The target is a LuxR-family two-component transcriptional regulator from Sphingobacteriaceae.

Target sequence: MIKIILAEDHNIVRNGIKSILDNEADMEVVFEAKNGNEVLSWLAEGNSATLILTDMNMPGLNGLGLIKEMKANMPTVILSMLDHENYVIEAITAGAHGYLLKSINKDELLFGLRHVADGGKYICMELTFKLLDKLSGYSPINEPHKTIIAIELSEREKEVLDLISEGYTNNEIADKLFTSRRTVEGHRQNLIEKTGVKNTPSLIRFALQNGLIK

Starting minibinder: RRRRLLKRLRRYLRRLEKALRRFERLPRRGNPGDDPEEVEKFRRIFDFIADNAAFVRSYLARLENQ

Co-folded model of the target and the binder:
Amino acid sequence: MIKIILAEDHNIVRNGIKSILDNEADMEVVFEAKNGNEVLSWLAEGNSATLILTDMNMPGLNGLGLIKEMKANMPTVILSMLDHENYVIEAITAGAHGYLLKSINKDELLFGLRHVADGGKYICMELTFKLLDKLSGYSPINEPHKTIIAIELSEREKEVLDLISEGYTNNEIADKLFTSRRTVEGHRQNLIEKTGVKNTPSLIRFALQNGLIK
Amino acid sequence: RRRRLLKRLRRYLRRLEKALRRFERLPRRGNPGDDPEEVEKFRRIFDFIADNAAFVRSYLARLENQ
């Protein structure tokens, strides 16, 4: 019997996943959690399970935080809508034993969970080849992938970033966006702060490396 | 349904093993100037995928011997 802790904050999504898992003769959802803190509290009460199936994004302790807390104590598998390879890299380096997309079919979901429960590690087929393509193309470049996971750019910041990459000055960007030079400088500083880079050339390199610009 | 999954897994394994052989021929240390921490991240990803491939190979072999 594969005993599963299911961590997902959206009730309808969690109930749907639970229904799929509980319909299998070899699987049982033994605890439902809305965040990673509830998982840790349940385990601290002396409870046990085979693996944790967790969303990446949850209030409080999120999926990455939960992975880091669990380490080798219990296999943790991400089930997420996030399909960019940098999210997968962050989860694996944090210690995840699997990464599955919510969009995969039921048969692959169940295979992946059985595989991990049997001592294996599994990334869904689509994401595996995205990772291999990235590895086969280049040596790693020095930008931390966790920054990408945390970065949310406003529409205005995206526009400013595009124009910076084309070589326009703050004055030229201000003219093109019908705003002030001071406002453009503010957006430029926000981009530097959000990405953690040191200067504009590093910002452009970071953006190219992470698919924020062409 | 099981037959379709097995067919996908066999294709997956063939593609995966082909890709992993390409990595065996590449330097594992990274290039001068590369961030050592990022090089280690990619080594961990490679090892994760290689372990997965070995496990899938063993799984398929067990089913084919039944």

Every structure and change in binding described here was predicted, and none was measured.

Round 1 introduced N52M, and predicted affinity was higher. On the binder's second helix, N52 had hydrogen-bonded to target H115 and touched K121 and Y122. As the binder repositioned, methionine gave up that bond but added target I123 and T128. A longer, flexible nonpolar side chain probably filled this site better. M52 entered the baseline, the best design so far.

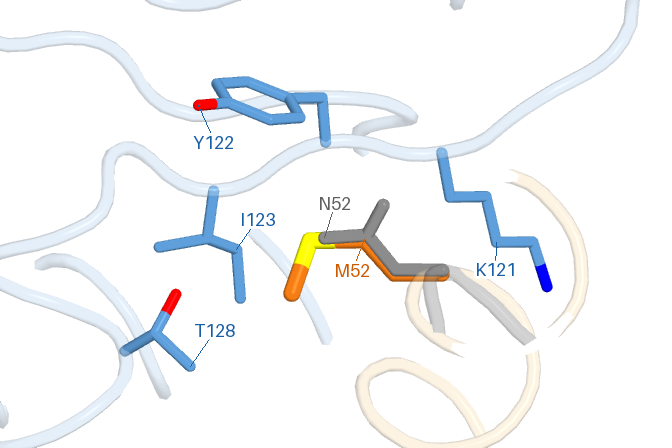
N52M with target K121, Y122, I123 and T128, the old binder overlaid on the new pose (old side chain gray, new orange, target residues blue). The close-ups each come from a single predicted structure, whose polar contacts are dashed; the text goes by what most predictions agree on, which may be fewer bonds.

Round 2 tried E38D, which left predicted affinity essentially unchanged. The second-helix glutamate had only grazed target Y138, and the shorter aspartate found no stable partner. Although the binder moved, there was apparently little to lose here. The baseline kept E38.

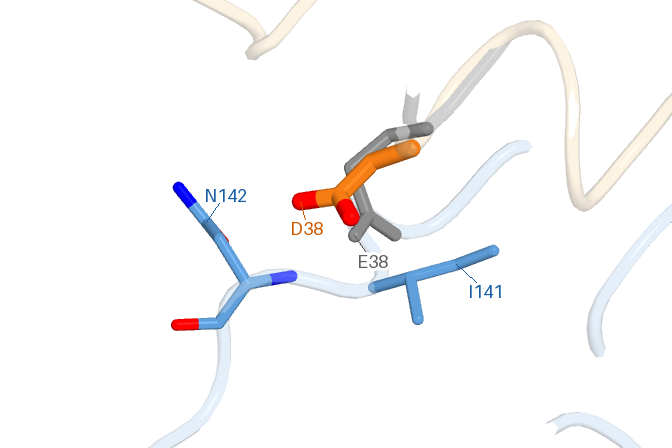
E38D with target I141 and N142.

With L5F/F55R in round 3, predicted affinity rose. In the first helix, L5 had lacked a lasting contact in the baseline, whereas F5 lay against target D107, E108, F111 and M125. R55 kept only target G120, losing H115 and G119. The binder resettled, bringing its V56 against target F111 and breaking the salt bridge from its D51 to target K121. The new aromatic packing plausibly helped, though neither mutation was tested alone. Both were kept.

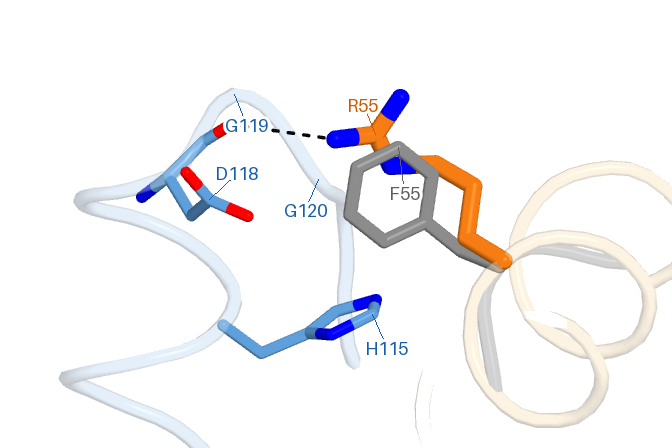
F55R with target H115, D118, G119 and G120, the old binder overlaid on the new pose.

Round 4 combined Y12F/F42R/I45V/V56I and gave higher predicted affinity. F12 kept the tyrosine's packing against target M125, T128 and F129, without its hydrogen bond to T128. R42 still met target L135 and also reached Y138, as arginine's long chain allows. The smaller V45 held target I89, I92 and L135 but released L131, while the larger I56 added Y122 to its contact with target F111. Binder I49 lost target T128. Better overall fit may have outweighed these losses, and all four mutations joined the baseline.

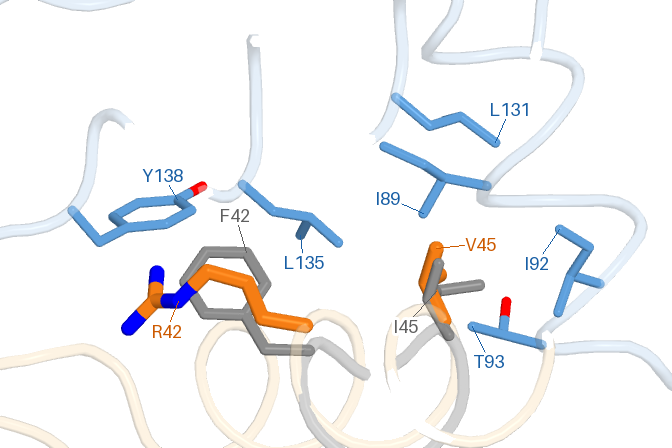
I45V and F42R with target I89, I92, T93, L131, L135 and Y138.

R15L/P27V/R44L/R62K, in round 5, made no real difference to predicted affinity. Leucine replaced arginine against target F129, and loop position 27 stayed out of contact. L44 lost the hydrogen bond to the backbone of target T93, K62 lost the salt bridge to target D118, and binder K41 left target I89. Those polar links may have been worth little, as is common where water competes for them. The baseline stood.

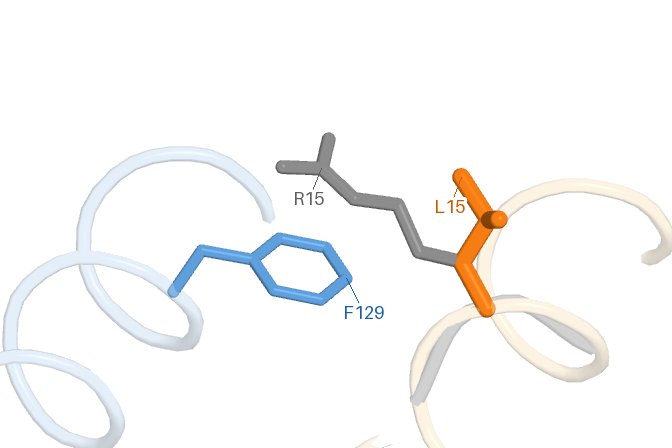
R15L with target F129.

Round 6 tested F23W/L26F/R29Q/I56V, and predicted affinity stayed level. The bulkier W23 retained target L135 and S136 but lost L132. In the loop, F26 just brushed target S139 and E143, and position 29 remained free. Returning to V56 lost target Y122 and loosened the contact with F111. The contacts do not explain why these losses cost so little. None of the mutations was retained.

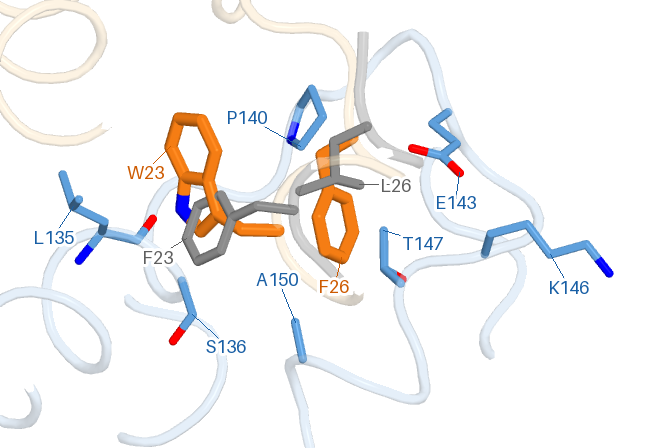
F23W and L26F with target L135, S136, P140, E143, K146, T147 and A150.

In round 7, L26F/K41I yielded about the same predicted affinity. F26 had no steady partner. K41 had rested against target I89 and T93, whereas the shorter, branched isoleucine only skimmed them and I141. Binder E38 picked up target N142. Extra hydrophobicity seemed to offer little without close packing, and the baseline was unchanged.

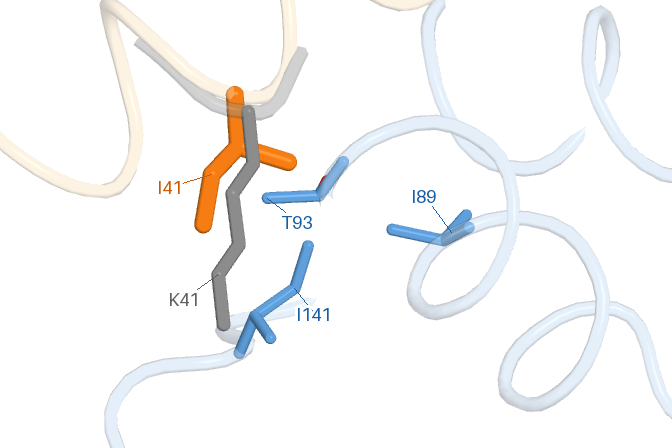
K41I with target I89, T93 and I141.

Round 8 took L26F alone, with no appreciable change in predicted affinity. Neither side chain engaged the target consistently, suggesting that this loop position lay outside the working interface. Binder K41 lost target I89, and binder R42 approached the like-charged target K134. L26 stayed.

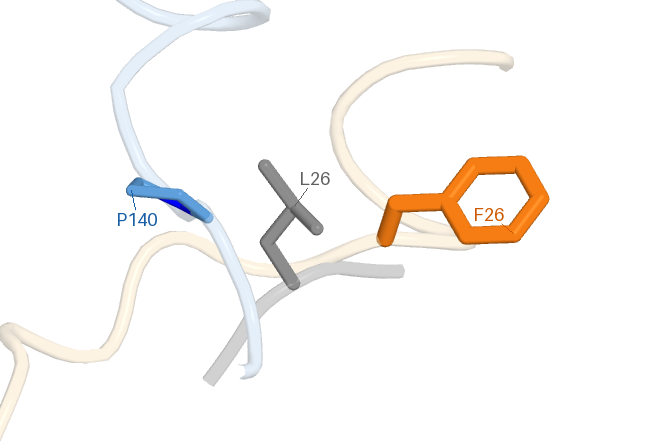
L26F with target P140.

Predicted affinity held steady under R8H/R15L/R44H/R62K in round 9. H8 still touched target M125 but lost the salt bridge to E108, and L15 stayed against target F129. H44 kept its packing with target T93 without the hydrogen bond, while K62 again let go of target D118. The packing that survived apparently mattered more than the polar links. The set was not adopted.

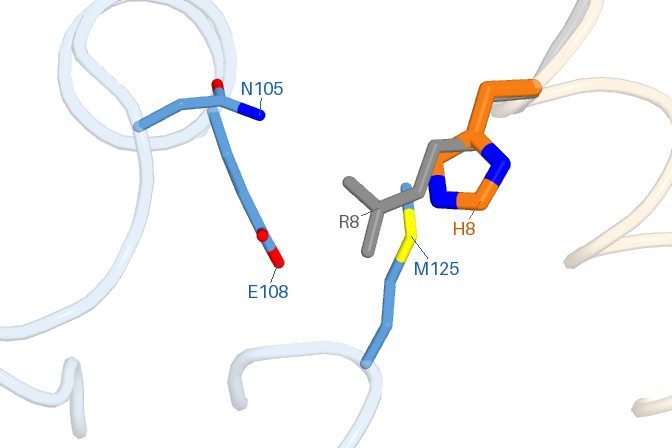
R8H with target N105, E108 and M125.

Round 10 brought L26D/K41R/F46Y/R62N, and predicted affinity was comparable to the baseline's. The binder shifted, with D26 unengaged and R41 only lightly touching target I89, E90 and T93. Y46 grazed target L135 as phenylalanine had, and N62 lost the bridge to target D118. These positions appeared peripheral, and the mutations were dropped.

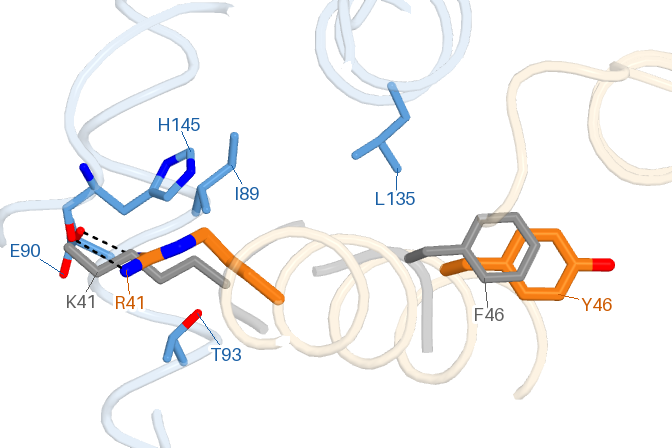
K41R and F46Y with target I89, E90, T93, L135 and H145.

Round 11 made R1F/V45E/I49H/D51W, and predicted affinity was far lower. V45 had sat against target I89, I92 and L135, and I49 against L131 and L132. In a rearranged complex, E45 lay near the like-charged target E24 and D107, and H49 met F111 instead. W51 traded a faint touch of target K121 for M125 and V197, while F1 moved from the edge of target D107 to that of I89 and T93. Binder R8, K41 and R42 also lost contacts. Placing charged and polar groups against a hydrophobic patch was the likely cause, although no mutation was isolated. All were discarded.

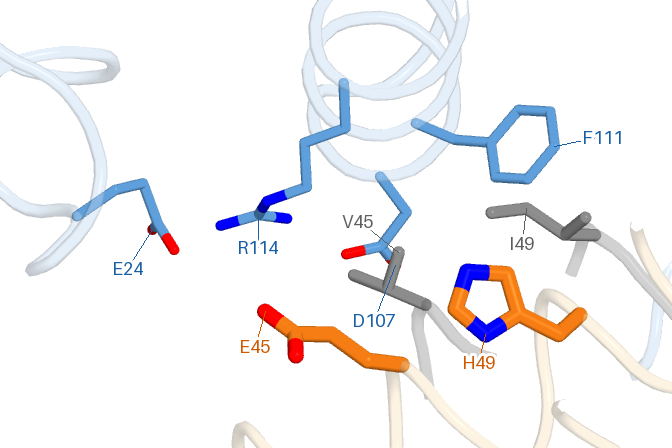
V45E and I49H with target E24, D107, F111 and R114, the old binder overlaid on the new pose.

For R44Y/F46I in round 12, predicted affinity hardly moved. Y44 exchanged the backbone hydrogen bond for packing against target I92 as well as T93. I46 remained at the fringe of target L135, and binder F48 lost target Y122. Gains and losses may have balanced, and the baseline remained.

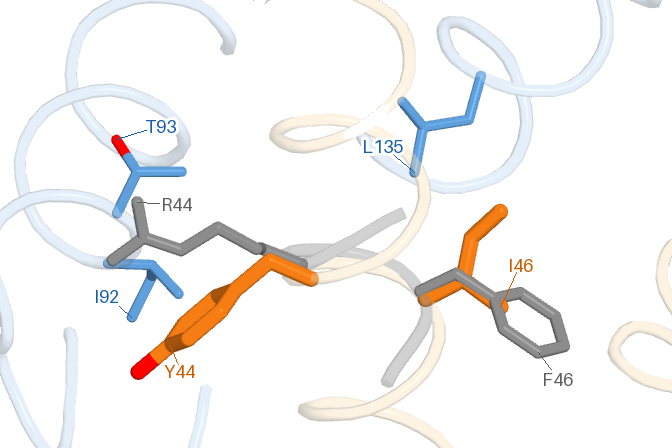
R44Y and F46I with target I92, T93 and L135.

Round 13, F5W/G30M, produced similar predicted affinity. W5 covered the same target residues as F5, namely D107, E108, F111 and M125, so the larger ring seemed to add nothing. M30 stayed unengaged in the loop. Binder L26 gained target S136, while binder R8 and F23 lost target E108 and L135, respectively. Neither mutation was kept.

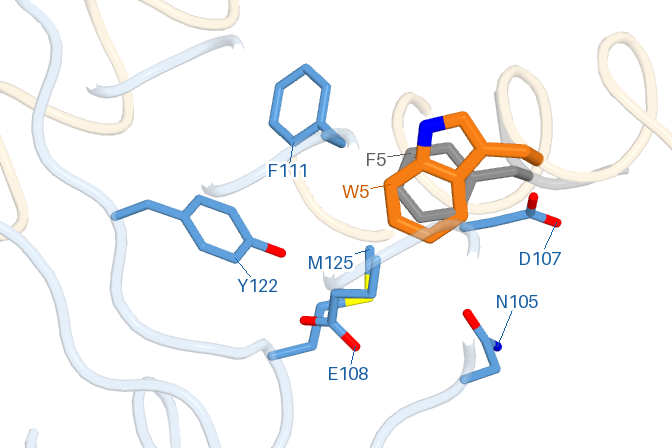
F5W with target N105, D107, E108, F111, Y122 and M125.

F12E/L20F/F23W/R55K lowered predicted affinity in round 14. E12 kept target M125 but lost T128 and F129. F20 lost a faint contact with target L132, W23 held only S136, and K55 merely skirted H115, G119 and G120. Binder F5 and R8 both left target M125, though binder I49 regained T128. Since F23W had been tolerated in another combination, replacing the ring at 12 with a charge was a plausible but unproven cause. The baseline was retained.

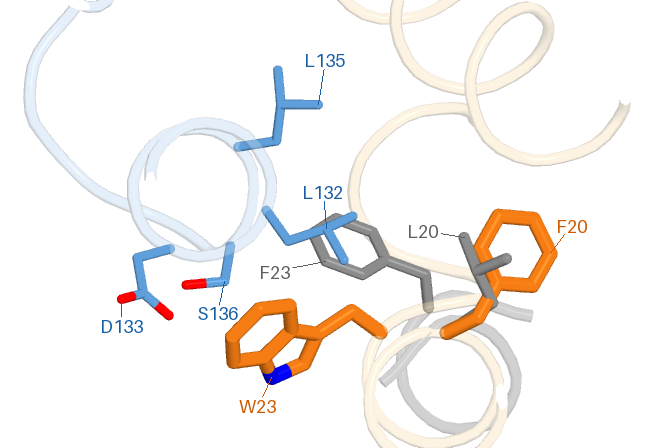
F23W and L20F with target L132, D133, L135 and S136.

In round 15, F5K/L26E/R42K/F48Y resulted in lower predicted affinity. K5 formed a salt bridge with target D107 but abandoned E108, F111 and M125, and binder R8 lost its bridge to E108. K42 lost target Y138, and E26 had no partner. Y48 hydrogen-bonded to the backbone of target A96, H97 and G98 but no longer packed against H97 or Y122. The new polar bonds apparently failed to repay the lost packing, and the set was rejected.

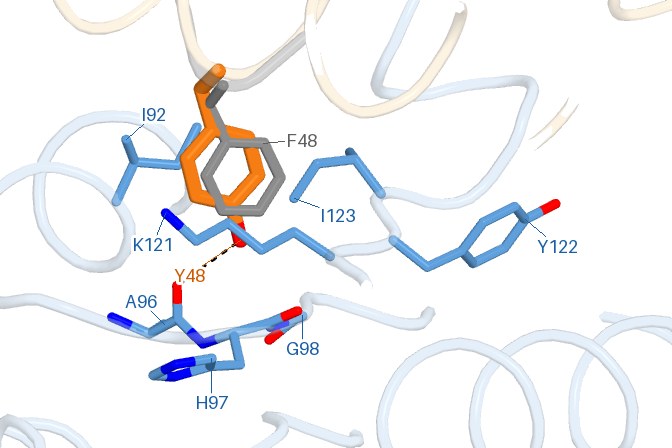
F48Y with target I92, A96, H97, G98, K121, Y122 and I123.

The best design came from round 4 and carried L5F/Y12F/F42R/I45V/N52M/F55R/V56I. Its interface was confidently modelled, and its predicted affinity was far higher than the starting binder's.

Final sequence: RRRRFLKRLRRFLRRLEKALRRFERLPRRGNPGDDPEEVEKRRRVFDFIADMAARIRSYLARLENQ

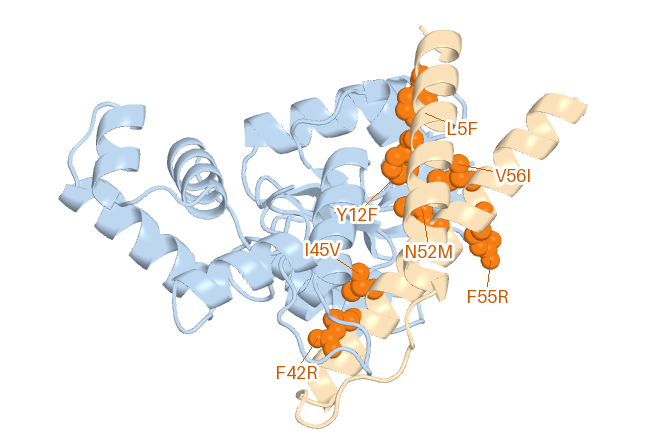
The final complex, with the target pale blue, the binder pale orange and side chains that differ from the start as orange spheres.

Overall, the predictions favored nonpolar packing from both binder helices. On the first, they favored aromatic rings at 5 and 12, flanking L9, over target F111, M125 and F129. On the second, they favored aliphatic residues at 45 and 49 against target I89, I92, L131, L132 and L135, with phenylalanine at 48 and methionine at 52 beside target K121, Y122 and I123. Only the benefit of M52 was shown in isolation.

The loop and positions 15, 41, 44, 46 and 62 tolerated substitution without gain, and individual salt bridges seemed dispensable. The predictions argued against charges at 5, 12 or 45, and more tentatively against polar groups at 48 or 49, even where new polar bonds formed.